Client: The target is a bacterial TfoX N-terminal domain-containing protein: MEGQTDVEEKKMFGGLCFMVNGKMCVCVRTDEIMCRLDPETFESILSKKKARPMIHNGHLMKGFVFVNEEDIKTKKEMEYWIQLSLEYNKKAPSTKKKAKKTSQKKPGKK

The starting nanobody, numbered sequentially along its chain, is: QVQLQESGGGLVQAGGSLRLSCAASGNIFVILYMGWYRQAPGKERELVAGIYIAGIPKYADSVKGRFTISRDNAKNTVYLQMNSLKPEDTAVYYCAVSSLGRGLLRGLRDYWGQGTQVTVSS

Consultant: Nothing here is measured in a lab: the structures and the verdict on each mutation are computed predictions.

Client: The first trial puts isoleucine in place of the binder's Val30, lysine in place of Tyr33 and proline in place of Tyr52. In CDR1, Val30 touches target Lys75 and Met78, while Tyr33 has no steady partner. In CDR2, Tyr52 rests on target Val7 and Phe18. Upgrade or downgrade for binding?

Consultant: A large predicted downgrade, with no reliable placement on the target. Losing the ring at 52 may contribute, but the three effects can't be separated.

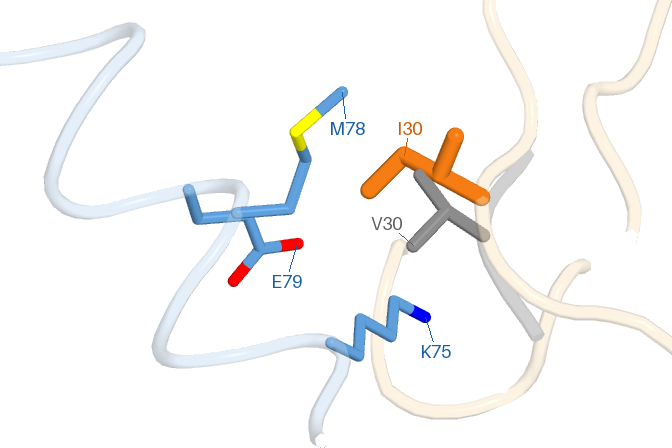
Isoleucine in place of Val30 near target Lys75, Met78 and Glu79, with the old side chain gray, the new orange and target residues blue. Here and below, any dashes link polar atoms that lie close in one sampled model; the text goes by what most predictions agree on, which may be fewer bonds.

Client: Briefly: aspartate in place of Leu32, glycine in place of Ala54, and binding? Leu32 meets target Phe18; Ala54 grazes target Gln83 and Leu86.

Consultant: They severely impair predicted binding, leaving no dependable complex. A charge against greasy Phe18 is one plausible cause.

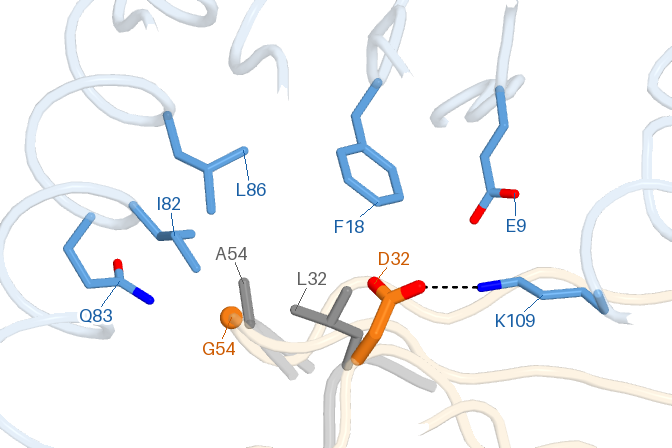
Aspartate in place of Leu32 and glycine in place of Ala54, with target Phe18, Gln83 and Leu86.

Client: Take glycine in place of both Tyr33 and Arg102, and serine in place of Gly103. Tyr33 lacks a partner; in CDR3, Arg102 salt-bridges target Glu69 and Gly103's backbone hydrogen-bonds to it. Which way, if any, does binding move?

Consultant: Far downward in the prediction, and the placement is uncertain. Extra glycines may loosen the loops.

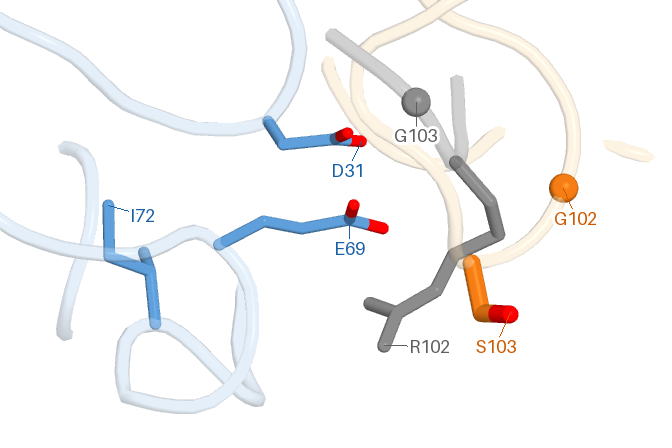
Serine in place of Gly103 and glycine in place of Arg102, overlaid on the earlier pose near target Asp31, Glu69 and Ile72.

Client: Is arginine in place of Leu108, a CDR3 residue that brushes target Leu16, bad news?

Consultant: Yes, predicted binding falls. Arg108 salt-bridges target Glu9 and binder Leu105 gains target Gly15 and Leu16, but binder Arg106 loses its bridge to target Asp31. The rearrangement apparently costs more than it returns.

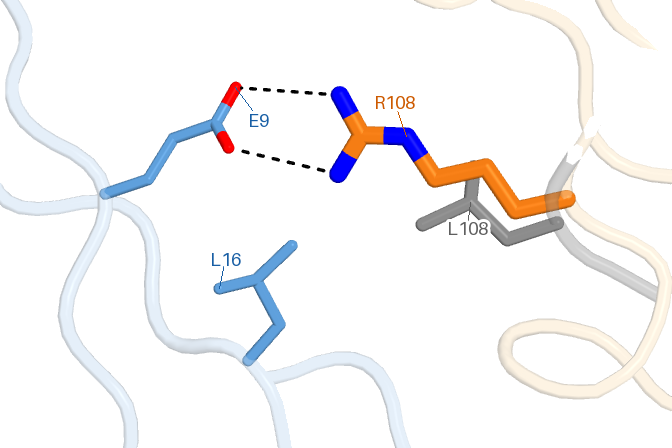
Arginine in place of Leu108, with target Glu9 and Leu16.

Client: Is threonine in place of Tyr52, which covers Val7 and Phe18 on the target's strands, an upgrade or a downgrade?

Consultant: A large downgrade, as modelled, with no convincing docked arrangement. This lone mutation suggests that the hydrophobic patch needs a broad ring over it.

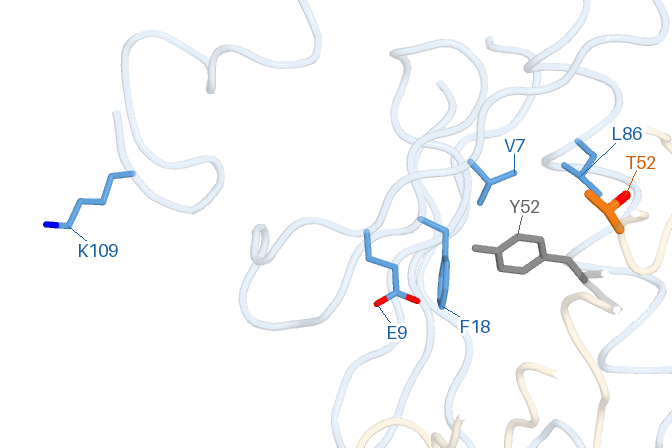
Threonine in place of Tyr52, with target Val7, Glu9 and Phe18.

Client: Phenylalanine goes in place of Ile53, which touches target Ile82, and valine in place of Leu105, which contacts target Val28 and Arg29 and pairs with Arg29's backbone. Briefly, the effect?

Consultant: It impairs predicted binding. Phe53 spreads across target Met78, Glu79 and Ile82, but Val105 disengages and binder Val30 loses target Lys75. The lost CDR3 anchor may outweigh the added packing.

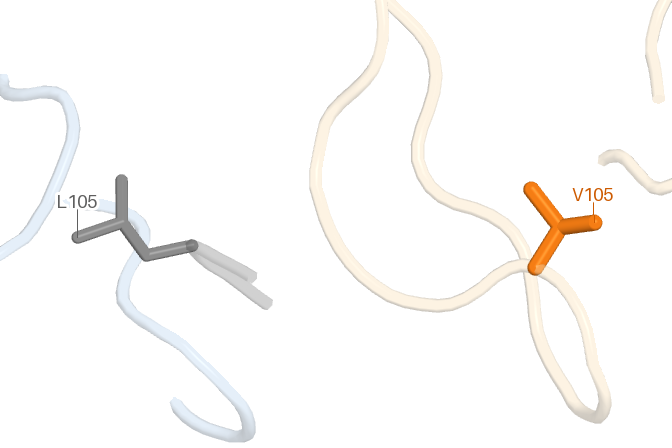
Valine in place of Leu105, with the old binder overlaid on the new pose and no target residue close enough to draw.

Client: In what direction would threonine in place of Val30 and asparagine in place of Gly103 move binding? Val30 meets target Lys75 and Met78; Gly103 bonds to target Glu69.

Consultant: Downward, by prediction. Both replacements only skim those partners, although binder Ala54 gains target Leu86. Threonine may be too polar there, or the loop may need glycine's flexibility.

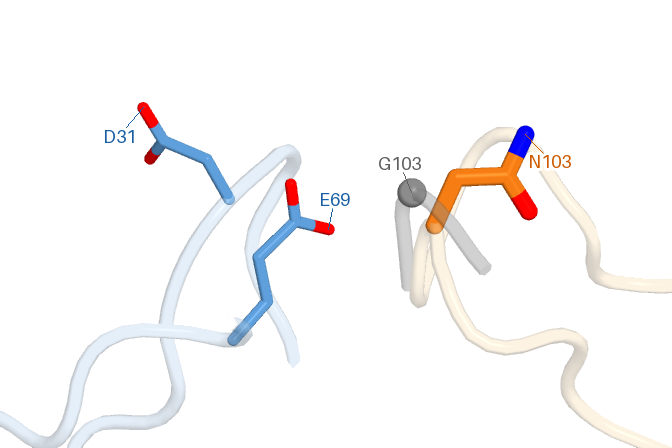
Asparagine in place of Gly103, with target Asp31 and Glu69.

Client: Is asparagine in place of Arg102, the salt-bridge partner of target Glu69, bad news?

Consultant: Neither good nor bad: predicted binding is about level, so the starting design remains the current lead. The bridge and Gly103's hydrogen bond disappear, while binder Ala54 and Leu104 gain target Leu86 and Ile33 respectively, perhaps compensating.

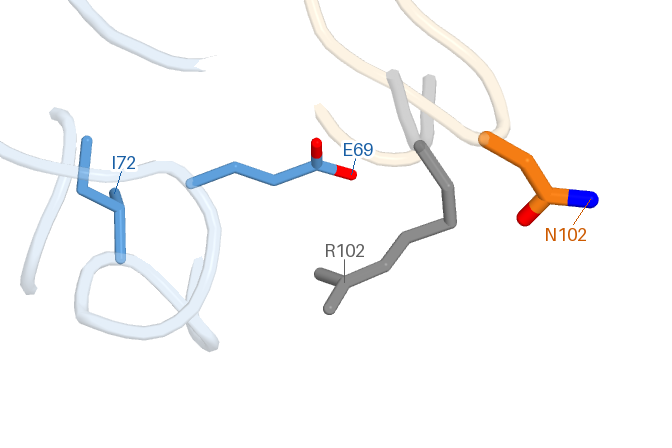
Asparagine in place of Arg102, with target Glu69 and Ile72.

Client: Ser98 in CDR3 has no stable contact. Is lysine in place of Ser98 an upgrade or a downgrade?

Consultant: A predicted upgrade, and it becomes the current lead. Lys98 lies against target Glu9 and forms a salt bridge, while binder Leu108 settles on target Leu16. Lysine probably spans a gap that serine cannot.

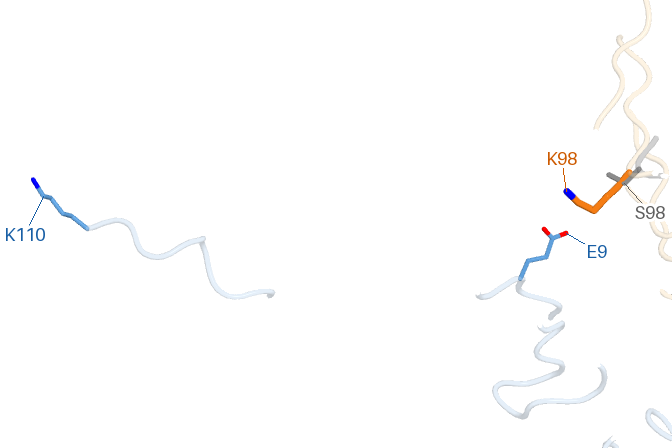
Lysine in place of Ser98, with target Glu9 and Lys110.

Client: Briefly: phenylalanine in place of Ala54, proline in place of Ile56, and binding? In this lead's CDR2, Ala54 grazes target Ile82 and Leu86; Ile56 touches target Thr5 and Leu86.

Consultant: They improve predicted binding, and both are kept. Phe54 nestles among target Val7, Phe18, Val20, Cys25, Val26 and Ile82, while Pro56 retains Thr5. Binder Lys98 also reaches Phe18. Burying the ring is a likely gain, though proline may contribute.

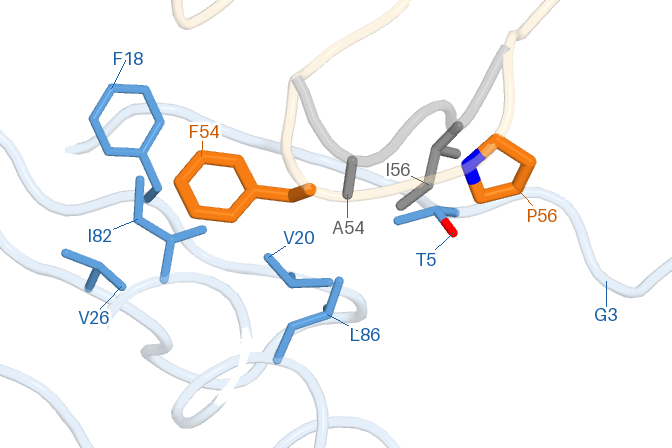
Phenylalanine in place of Ala54 and proline in place of Ile56 near target Thr5, Phe18, Val20 and Ile82, with the old binder overlaid on the new pose.

Client: Next, isoleucine in place of Phe54, arginine in place of Lys98 and tyrosine in place of Leu100. Phe54 fills that pocket, Lys98 engages target Glu9 and Phe18, and Leu100 touches target Met78. Which way does binding go?

Consultant: Steeply downward in the prediction, with no trustworthy pose. Three fitted side chains change shape together, so none can be singled out.

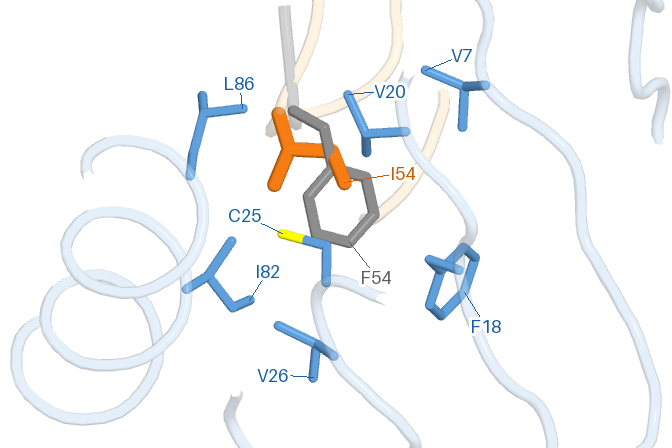
Isoleucine in place of Phe54, with target Val7, Phe18, Val26 and Ile82.

Client: Are arginine in place of Tyr52 and lysine in place of Gly103 bad news? Tyr52 covers target Val7 and Phe18 and now hydrogen-bonds to Glu9; Gly103 bonds to target Glu69.

Consultant: Yes, very bad for predicted binding. Arg52 keeps only Val7, Lys103 hardly reaches Glu69, and binder Lys98 loses Glu9 and Phe18. The ring at 52 may help organize that cluster.

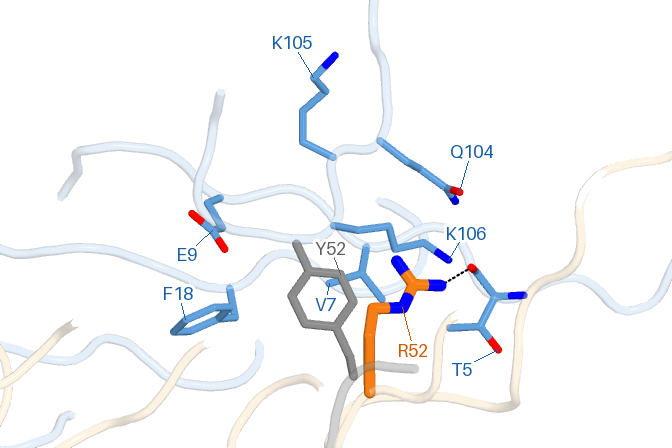
Arginine in place of Tyr52, with target Val7, Glu9 and Phe18.

Client: Glutamine in place of Phe54, the occupant of the target's hydrophobic pocket: upgrade or downgrade?

Consultant: A large computed downgrade. Gln54 sits outside the pocket, on target Gln83 and Leu86. A polar amide presumably replaces the ring's hydrophobic packing poorly.

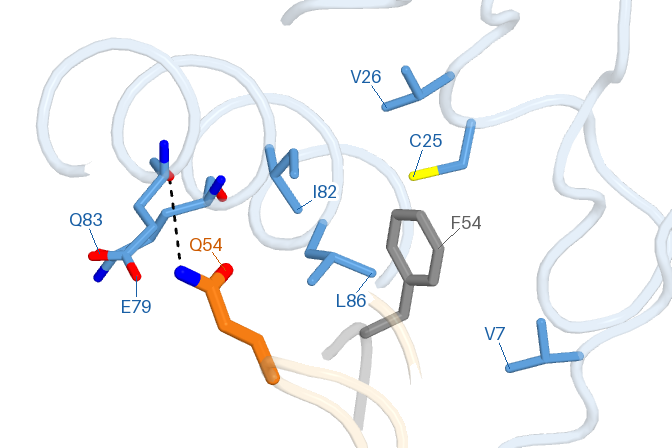
Glutamine in place of Phe54, with target Val7, Ile82, Gln83 and Leu86.

Client: Briefly, what does histidine in place of Ile53, which leans on target Ile82, do to binding?

Consultant: It is predicted to impair it greatly. His53 touches target Glu79 and Ile82, but neighboring Phe54 trades target Cys25 and Val26 for Leu86, and binder Arg102 loses a hydrogen bond to target Ile72's backbone. The more polar ring may unsettle the fit.

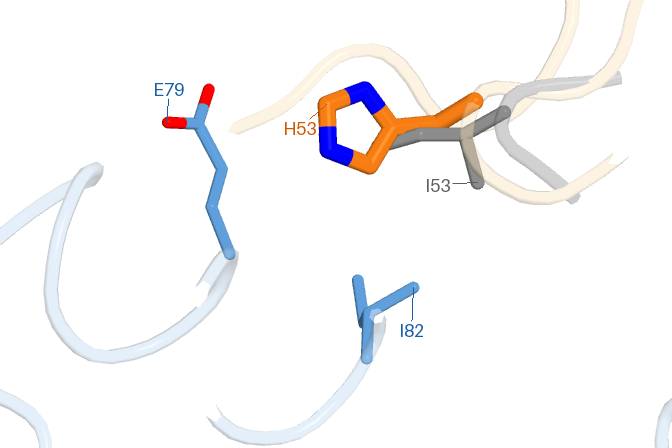
Histidine in place of Ile53, with target Glu79 and Ile82.

Client: Where, if anywhere, would tryptophan in place of Tyr33, still without a steady partner, move binding?

Consultant: Downward, as modelled. Trp33 finds no partner either, yet binder Phe54 again swaps target Cys25 and Val26 for Leu86. The effect looks indirect, perhaps through crowding within the binder.

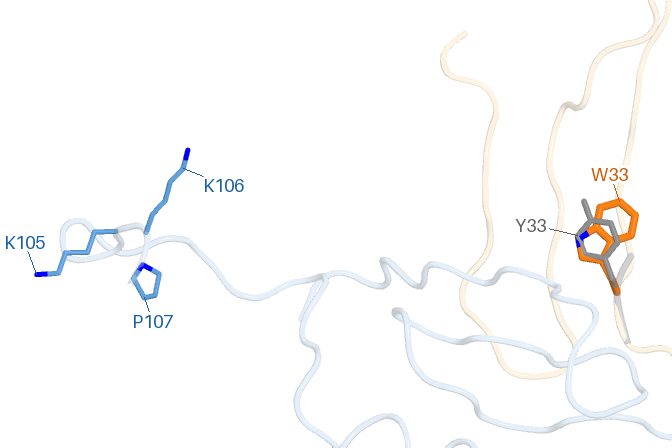
Tryptophan in place of Tyr33, with target Lys105, Lys106 and Pro107.

Client: Is glutamate in place of Gly55, which only skims target Thr5 and Leu86, bad news?

Consultant: No, it's good news for predicted binding, and it joins the current lead. Glu55 contacts both and hydrogen-bonds to Thr5, probably filling unused space. Binder Phe54 leaves target Val7 and Phe18 for Glu79 and Gln83 on the helix, and binder Ile53 shifts from target Ile82 to Glu79.

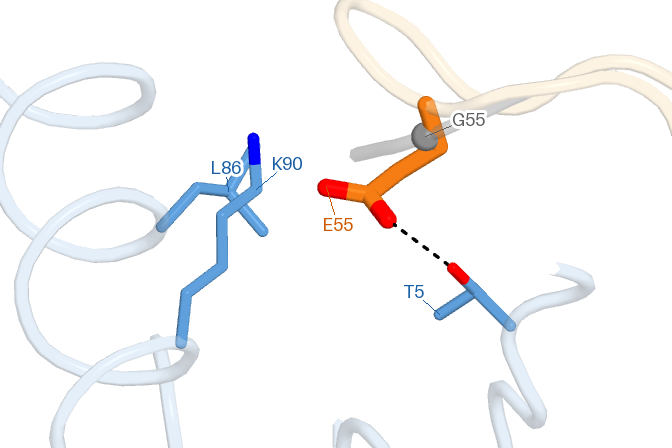
Glutamate in place of Gly55, with target Thr5, Leu86 and Lys90.

Client: Now tryptophan in place of Tyr52, threonine in place of Glu55 and valine in place of Ser99. Tyr52 engages target Val7, Phe18 and Glu9, Glu55 meets target Thr5 and Leu86, and Ser99 has no regular contact. Upgrade or downgrade?

Consultant: A predicted upgrade, and all three carry forward. Trp52 and Thr55 keep the packing without the hydrogen bonds, and Val99 has no steady partner. Binder Phe29 gains target Ile72, and framework Asn73 and Asn76 bond to target Lys75, though a few other contacts lapse. The broader ring may help, but no mutation is isolated.

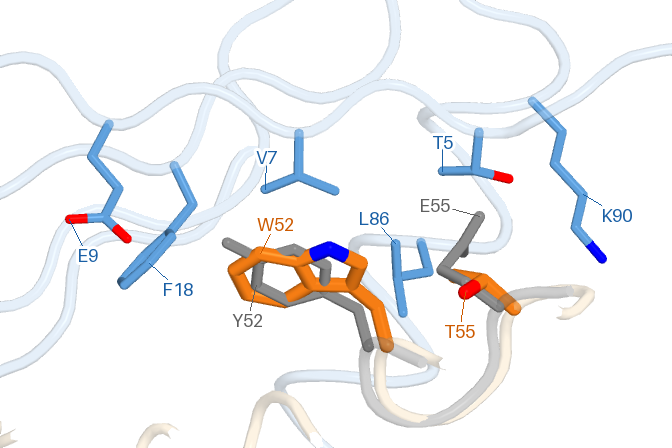
Tryptophan in place of Tyr52 and threonine in place of Glu55, with target Thr5, Val7, Phe18 and Leu86.

Client: Briefly: asparagine in place of Pro56, now just brushing target Thr5, and binding?

Consultant: Essentially no predicted effect, so proline stays. Asn56 merely grazes target Glu2, Gly3 and Thr5, suggesting a peripheral position.

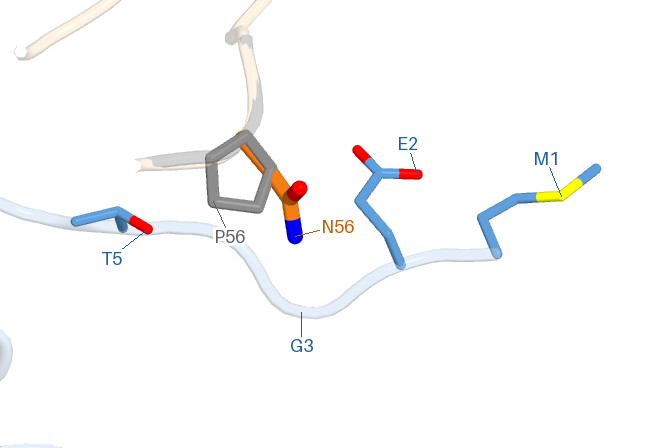
Asparagine in place of Pro56, with target Glu2, Gly3 and Thr5.

Client: Which design is best overall?

Consultant: The one carrying Trp52, Phe54, Thr55, Pro56, Lys98 and Val99. Its interface is confidently modelled, and it is predicted to bind far better than the start: QVQLQESGGGLVQAGGSLRLSCAASGNIFVILYMGWYRQAPGKERELVAGIWIFTPPKYADSVKGRFTISRDNAKNTVYLQMNSLKPEDTAVYYCAVKVLGRGLLRGLRDYWGQGTQVTVSS

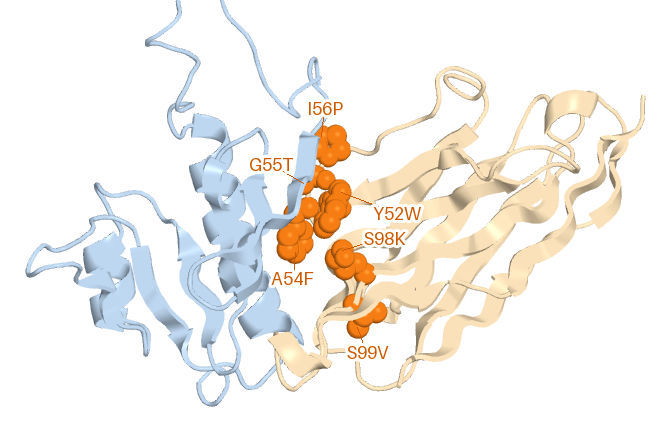
The final complex, with the target pale blue, the binder pale orange and side chains that differ from the start as orange spheres.

Client: What does this target want from a binder?

Consultant: The predictions favor hydrophobic coverage of its strands and helix. That means an aromatic at binder position 52 over target Val7 and Phe18, phenylalanine at 54 beside target Ile82, and glutamate or threonine at 55 against target Thr5 and Leu86. Lysine at 98 adds a salt bridge to target Glu9.

They also favor keeping nonpolar Val30, Leu32, Ile53, Leu100 and Leu108, along with Gly103 and Leu105, whose backbones bond to target Glu69 and Arg29, although several of these are only changed in combination. Positions 56 and 102 tolerate asparagine. They argue against losing the ring at 52, polar replacements at 53 or 54, extra bulk at 33, and arginine at 108, where a new salt bridge comes at the expense of an existing one.